Side-chain swaps in a nanobody against an isomerase

The target is an isomerase with this sequence: MPLITVDYTDRLAGTFDRRGFGLALNRLAVKLLDAKPAGCKTRFRRTEEAVVGADTETFALVAVKVEIFPGRSAEAKAALGEAVLAALPGYLGGEAGPVQATVQVEEFDHRAYRSAVLGG

The starting nanobody, numbered sequentially and not by an antibody scheme, is: ELQLVESGGGLVQAGGSLTVSCAASGFTVGVNNVGWSRQAPGKERELVAAIDIFDEIKYADTVKGRFTISRDNAKNTLYLQMNSLKPEDTAMYYCAKIEGIPLQEYAYWGQGTQVTVSG

A model of the two together, with the target as the first chain:
């Protein structure tokens, strides 16, 4: 079940279509990892500052972490990373300015994973 | 680093068929937005066909029903099959990596391949 976290710099908050990007991320996980649609969960976290090397002003950052069960090939994980980077610009808005983006796909122990629907 | 190399252009008679291809390197065709544009002499470049990362396809109205875009992910190659060619299809055809959704702006394109339709 992919768990996806998107950290993004605060200055993007007014132009970044996070709902649209989250839907796209879940579709990519289904297409490229054969994930179940209902198991794909994406959340967004706003970060206050971006520092890139010695630069404190030029870039916003977008960092995508995809957590999955073991068993996918290195090639499938790399394809997901490339697809996410290709999709992202369409959701940033026309005047986003320079953004540095990263995608990391990590595996975790499925035996330690539990999920439930609460209150419904 | 990114390269797009078009091939398969040539001279063809009206009503004929031709397939142009585009070999890509430096990126993966199957997980990017890609397409074909064309530019006839004295005209602006126009989008002919595009396929997005979700395999959704768009054609220009002027070619719909006659042209087919496809890709071979194993060969990292994009194709345009052109049928029922008309003299007005004469143009330089460019393969492109397209930024964003919806498909609007070209990030990279190749040198092009000439298609000339006589008659």
């Amino acid at each position: 079940m992919p768990l996806i976290t998107v950290d993004y710099t605060d200055r993007l908050a007014g132009t970044f279509d996070r709902r649209g990007f989250g839907l796209a991320l879940n579709r990519l996980a289904v297409k490229l990892l054969d994930a179940k649609p209902a198991g794909c969960k994406t959340r967004f976290r706003r970060t206050e500052e971006a520092v890139v090397g010695a630069d404190t002003e030029t870039f916003a950052l977008v960092a995508v972490k995809v957590e999955i069960f073991p068993g996918r090939s290195a090639e499938a994980k790399a394809a997901l990373g490339e697809a996410v980077l290709a999709a992202l610009p369409g959701y940033l808005g026309g005047e986003a300015g320079p953004v540095q983006a990263t995608v990391q796909v990590e595996e975790f122990d499925h035996r330690a994973y539990r999920s439930a629907v609460l209150g419904g | 680093e990114l390269q797009l190399v078009e091939s398969g252009g040539g001279l063809v008679q009206a009503g004929g068929s031709l397939t142009v291809s585009c070999a890509a390197s430096g990126f993966t065709v199957g997980v990017n937005n890609v397409g074909w544009s064309r530019q006839a002499p004295g005209k602006e470049r126009e989008l002919v066909a595009a396929i997005d990362i979700f395999d959704e396809i768009k054609y220009a109205d002027t070619v719909k029903g006659r042209f087919t875009i496809s890709r071979d992910n194993a060969k990292n190659t994009l194709y345009l099959q052109m049928n029922s060619l008309k003299p007005e299809d004469t143009a330089m055809y460019y393969c492109a990596k397209i930024e964003g959704i919806p498909l609007q702006e070209y990030a990279y394109w190749g040198q092009g391949t000439q298609v000339t339709v006589s008659g």

All structures and binding effects described here are predicted by computer, and none has been measured in a laboratory.

What happens when the binder's threonine 28 goes to histidine and its phenylalanine 54 to arginine? Thr28, in CDR1, hydrogen bonds to target Glu82 through both backbone and side chain, while Phe54, in CDR2, rests on the target's helical Ala24, Arg27 and Leu28. The mutant is predicted to bind more weakly than the start, which remains the working design. It has no reliable modelled position on the target. Arginine may be repelled by target Arg27, but either swap could be responsible.

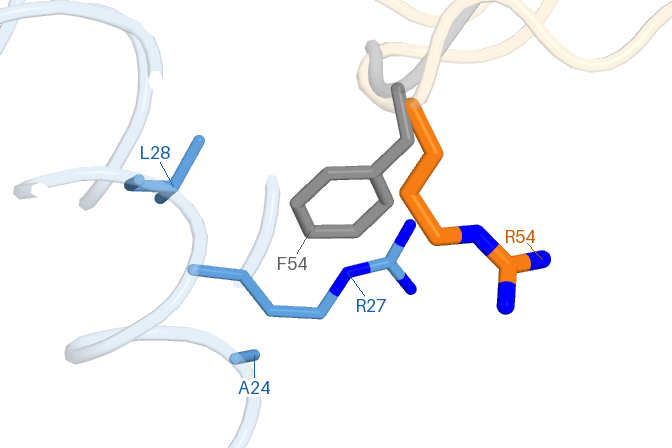
Phenylalanine 54 to arginine, overlaid on the earlier design's pose, with the old side chain gray, the new one orange and target Ala24, Arg27 and Leu28 blue. Dashes in these pictures mark polar contacts in a single prediction; only those that persist from model to model count as bonds in the text.

How does the binder respond to changing valine 31 to isoleucine? This CDR1 valine nestles against target Leu32, Glu82 and Ala83. Weaker binding is predicted, and valine stays. The new contacts are uncertain, though one possibility is that isoleucine, larger but still branched next to the backbone, has an awkward shape for the site.

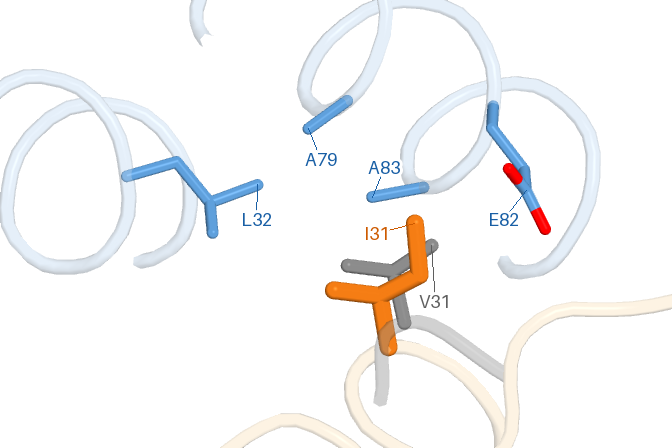
Valine 31 to isoleucine, with target Leu32, Ala79, Glu82 and Ala83.

What comes of swapping glutamate 105 to arginine in the binder's CDR3? The glutamate makes no lasting contact with the target. This mutant is predicted to bind more tightly and becomes the working design. Arg105 finds no consistent partner either, so direct contacts do not explain the gain.

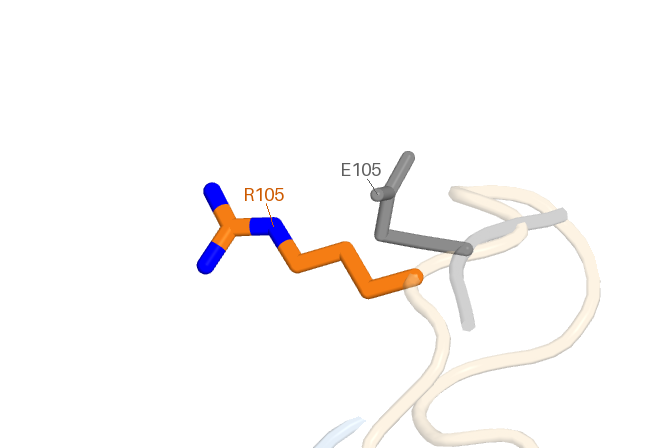
Glutamate 105 to arginine, with no target residue near enough to draw.

What if the binder's glycine 30 goes to aspartate and its phenylalanine 54 to tyrosine? Gly30 only grazes target Lys31, and Phe54 covers target Ala24, Arg27 and Leu28. The pair is predicted to bind far more weakly and is dropped. No trustworthy arrangement of the complex emerges. Tyrosine's hydroxyl might be hard to bury, or aspartate might disturb CDR1, and the two effects cannot be separated.

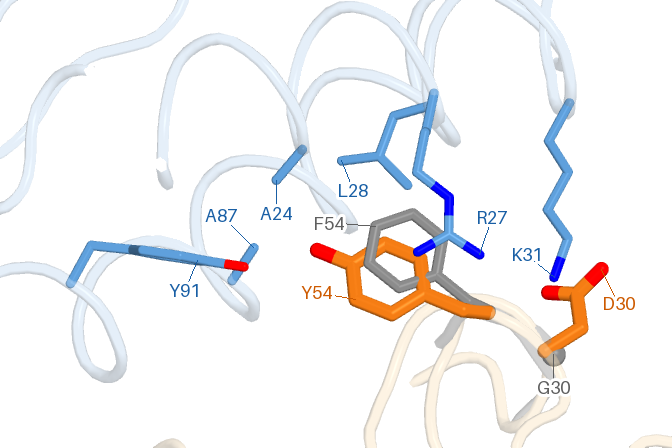
Phenylalanine 54 to tyrosine and glycine 30 to aspartate, overlaid on the earlier design's pose, with target Ala24, Arg27, Leu28, Lys31, Ala87 and Tyr91.

How does glycine 30 to serine fare alone? The binder's glycine lies just within reach of target Lys31. Predicted binding is about the same, and the working design keeps glycine. Serine brushes the lysine just as lightly, which suggests room for a small side chain but little for it to do.

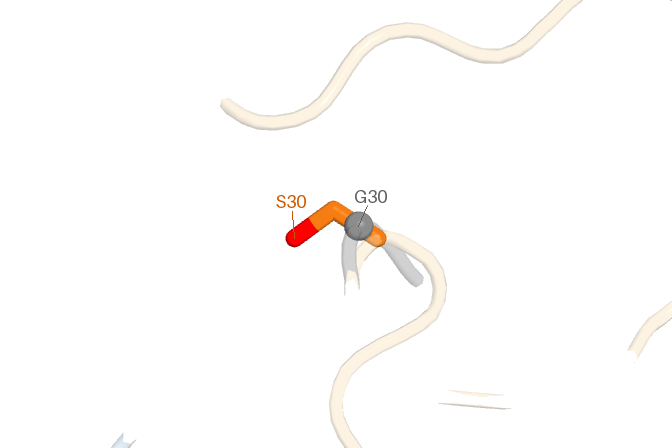
Glycine 30 to serine, with no target residue near enough to draw.

What follows from changing the binder's phenylalanine 27 to tyrosine and aspartate 55 to leucine? Phe27 skims target Glu82, and Asp55 forms a salt bridge with target Lys31. Much weaker binding is predicted, so neither swap is kept. The mutant cannot be placed with confidence. Leucine has no charge to pair with the lysine, a plausible cost, although the tyrosine may also contribute.

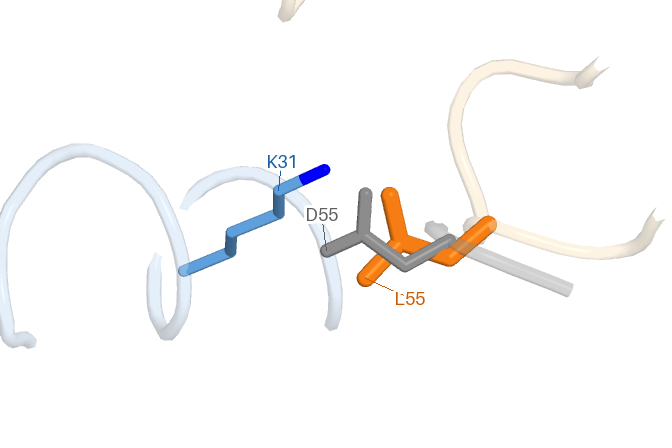
Aspartate 55 to leucine, with target Lys31.

What does phenylalanine 54 to aspartate do by itself? The binder's ring lies across target Ala24, Arg27 and Leu28. The mutant is predicted to bind far more weakly and is set aside. Its contacts cannot be reliably assigned. Aspartate could in principle pair with the arginine, but a short, charged side chain probably makes a poor cover for this largely nonpolar patch.

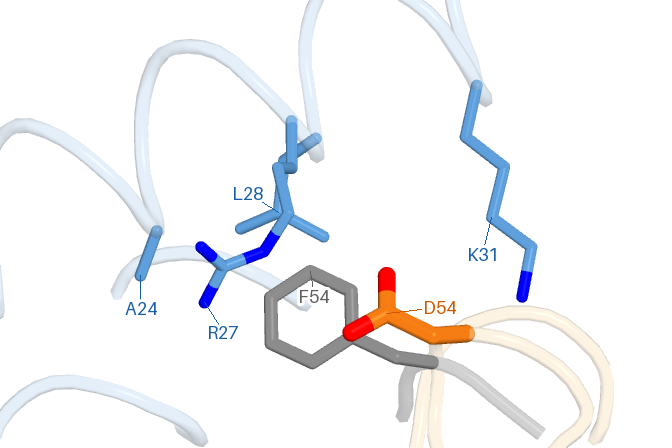
Phenylalanine 54 to aspartate, with target Ala24, Arg27, Leu28 and Lys31.

And what of phenylalanine 54 to methionine? The swap replaces the same binder ring on target Ala24, Arg27 and Leu28. Here too the prediction is far weaker binding, and Phe54 stays. No dependable pose is found. Since methionine is also hydrophobic, the patch seems to need something more, perhaps the broad, rigid face of a ring.

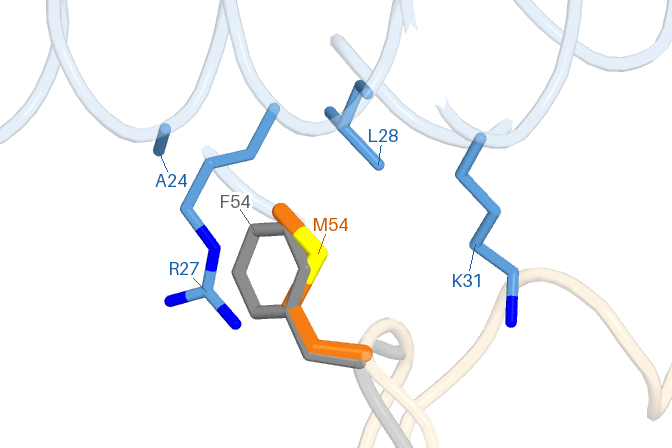
Phenylalanine 54 to methionine, with target Ala24, Arg27, Leu28 and Lys31.

How does the binder fare with asparagine 32 to histidine plus glutamate 56 to tryptophan? Asn32 hydrogen bonds to target Glu82, and Glu56 makes a salt bridge with target Arg27. This mutant is predicted to bind much more weakly and is not carried forward. Where it would sit is unclear. Tryptophan cannot keep the charge pair and histidine may miss the hydrogen bond, so either could account for the loss.

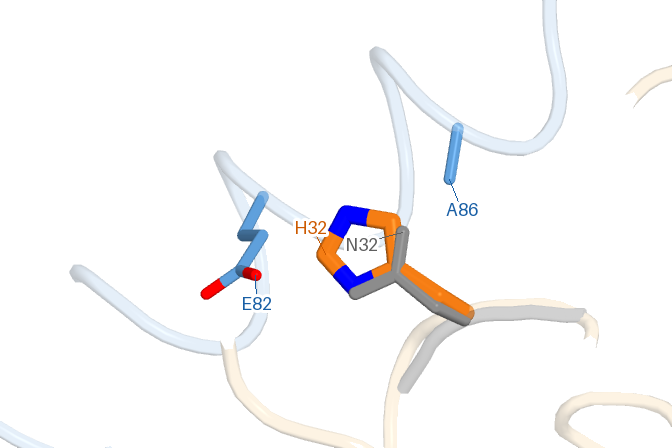
Asparagine 32 to histidine, overlaid on the earlier design's pose, with target Glu82 and Ala86.

What does valine 31 to isoleucine do now that the binder carries Arg105? Val31 still sits against target Leu32, Glu82 and Ala83. Again the mutant is predicted to bind more weakly, and valine is retained. This time the contacts can be read: isoleucine keeps target Glu82 and Ala83 and reaches Ala79, but leaves Leu32. Binder Arg71 also ceases to lie near the like-charged target Lys31. That relief apparently fails to offset the poorer hydrophobic fit.

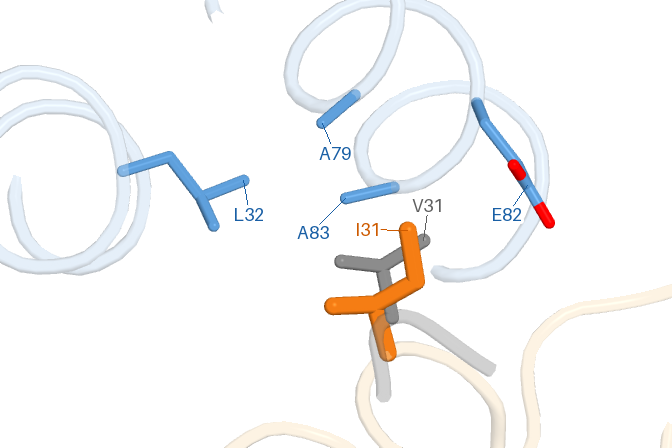
Valine 31 to isoleucine, with target Leu32, Ala79, Glu82 and Ala83.

What is the effect of glycine 100 to asparagine in the binder's CDR3? The glycine has no regular partner on the target. Tighter binding is predicted, and Asn100 joins Arg105 in the working design. The asparagine lightly meets target Pro89 and Gly90, while binder Arg105 now hydrogen bonds to the backbone of Gly94 in a target loop. Replacing a flexible glycine may steady CDR3 in a shape that allows this bond.

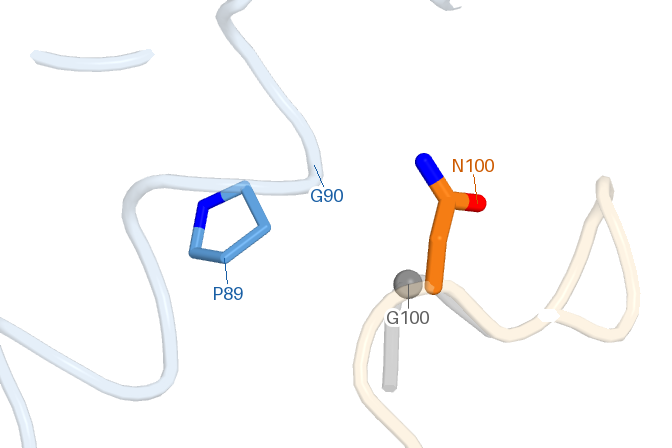
Glycine 100 to asparagine, with target Pro89 and Gly90.

What about valine 31 to arginine? The binder's valine touches target Leu32, Glu82 and Ala83. The mutant is predicted to bind far more weakly, leaving the working design as it is. Arginine lies along target Ala79 and Glu82 without forming a salt bridge, and gives up Leu32 and Ala83. Although binder Asn32 gains contact with target Ala86, a long, charged side chain probably suits this mostly nonpolar site badly.

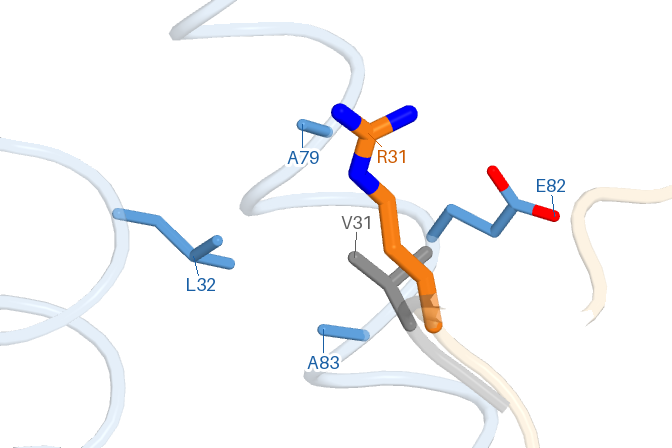
Valine 31 to arginine, with target Leu32, Ala79, Glu82 and Ala83.

How do valine 31 to leucine and isoleucine 53 to valine act together? Binder Val31 contacts target Leu32, Glu82 and Ala83, while binder Ile53 leans on target Leu28 and Ala87 and has a backbone hydrogen bond to Lys31. The combination is predicted to bind more tightly, and both swaps enter the working design. Leu31 holds the valine's partners and adds target Ala79. Val53 keeps the backbone bond but trades target Leu28 and Ala87 for Ala83. Binder Asn32 also settles against target Ala86, whose backbone gains a hydrogen bond from binder Asn33. Leucine branches farther out than isoleucine, which may let it span target Leu32 and Ala79, but neither swap can be credited alone.

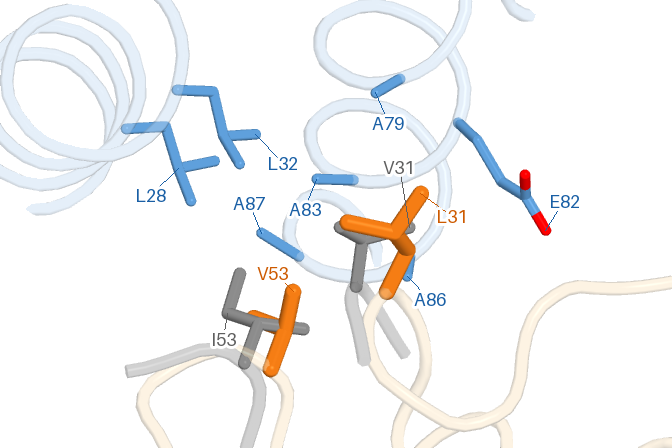
Valine 31 to leucine and isoleucine 53 to valine, with target Leu28, Leu32, Ala79, Glu82, Ala83, Ala86 and Ala87.

What results from threonine 28 to lysine? The binder's threonine hydrogen bonds to target Glu82 with both its backbone and its hydroxyl. The mutant is predicted to bind about as tightly as the working design, which keeps Thr28. Lysine preserves the backbone bond and lies against the glutamate with no salt bridge. That packing may roughly repay the lost hydroxyl bond.

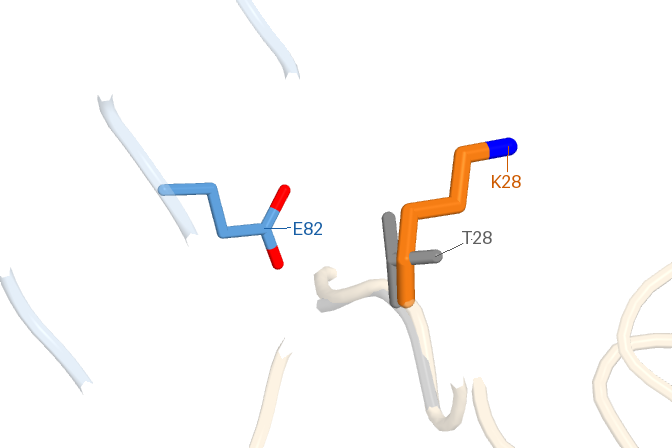
Threonine 28 to lysine, with target Glu82.

What happens with phenylalanine 54 to valine alongside glutamate 99 to alanine? Binder Phe54 covers target Ala24, Arg27 and Leu28, and binder Glu99, in CDR3, rests on target Pro89. Binding is predicted to be far weaker, and both swaps are discarded. Valine reaches the same residues as the ring, while alanine only grazes target Ala86 and Pro89. Binder Asn100 gains a hydrogen bond to the backbone of that proline, but binder Thr28 loses its side-chain bond to target Glu82 and binder Val53 leaves target Ala83. The smaller side chains may let the nanobody shift, though their separate shares are unknown.

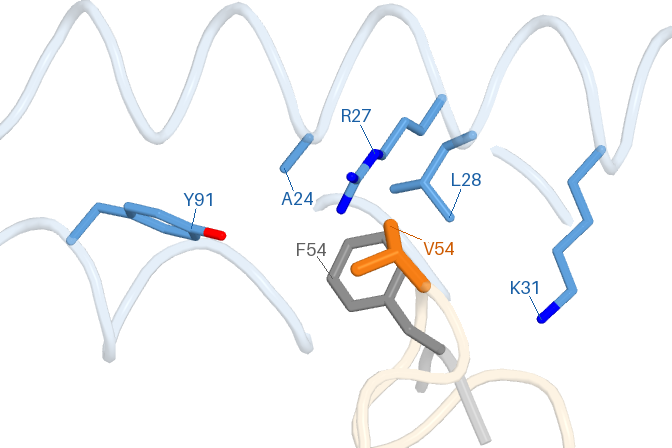
Phenylalanine 54 to valine, with target Ala24, Arg27, Leu28, Lys31 and Tyr91.

How does the binder take phenylalanine 27 to lysine with leucine 103 to tyrosine? Phe27 makes glancing contact with target Glu82, as Leu103 does with target Gly94. This mutant is predicted to bind much more weakly and is not kept. Each new side chain presses more closely on its neighbour, yet the side-chain bond from binder Thr28 to target Glu82 disappears, as does the contact of binder Val53 with target Ala83. Phe27 may support the shape of CDR1, or the bulkier tyrosine may nudge the binder out of place.

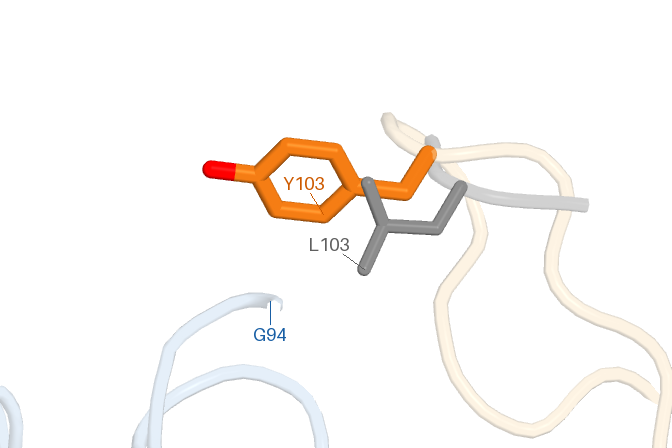
Leucine 103 to tyrosine, with target Gly94.

What does asparagine 32 to glutamine bring? Binder Asn32 hydrogen bonds to target Glu82 and sits against Ala86. The prediction is weaker binding, so asparagine stays. Glutamine keeps the hydrogen bond but loses the alanine, which suggests that the shorter amide is the better length for making both contacts.

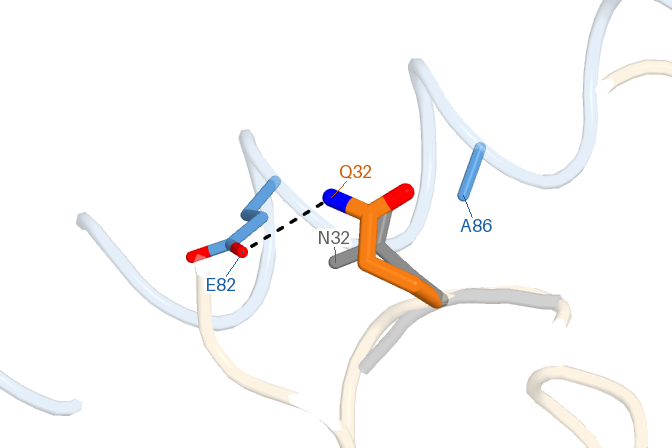
Asparagine 32 to glutamine, with target Glu82 and Ala86.

The best design of the series carries valine 31 to leucine, isoleucine 53 to valine, glycine 100 to asparagine and glutamate 105 to arginine. It is predicted to bind far more tightly than the start, and its interface is modelled with confidence.

Its sequence is: ELQLVESGGGLVQAGGSLTVSCAASGFTVGLNNVGWSRQAPGKERELVAAIDVFDEIKYADTVKGRFTISRDNAKNTLYLQMNSLKPEDTAMYYCAKIENIPLQRYAYWGQGTQVTVSG

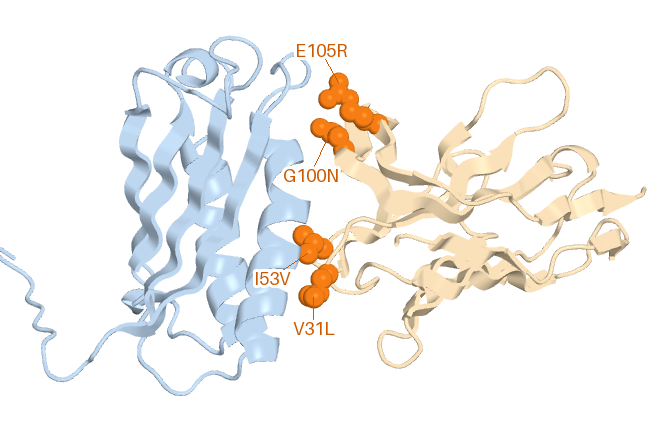
The whole final complex, with the target pale blue, the binder pale orange and the side chains that differ from the start as orange spheres.

Against this target, the predictions favor closely fitted hydrophobic side chains on the helices, bordered by polar contacts. In CDR2, that means Phe54 on target Ala24, Arg27 and Leu28, with the acidic Asp55 and Glu56 facing target Lys31 and Arg27, though the value of those salt bridges is inferred only from paired swaps. Binder Leu31, spanning target Leu32, Ala79, Glu82 and Ala83, is favored together with the compact binder Val53. Binder position 28 accepts threonine or lysine, both keeping the backbone bond to target Glu82, while the short amides of binder Asn32 and Asn33 engage target Glu82 and Ala86. In CDR3, the favored set is Glu99 against target Pro89, asparagine at 100, and Arg105 reaching the backbone of target Gly94.

The predictions argue against aspartate or methionine at binder position 54, isoleucine or arginine at 31, and glutamine at 32. Every paired swap that removes the binder's Phe27 or Phe54 is also predicted to weaken binding, so keeping both phenylalanines is the safer choice.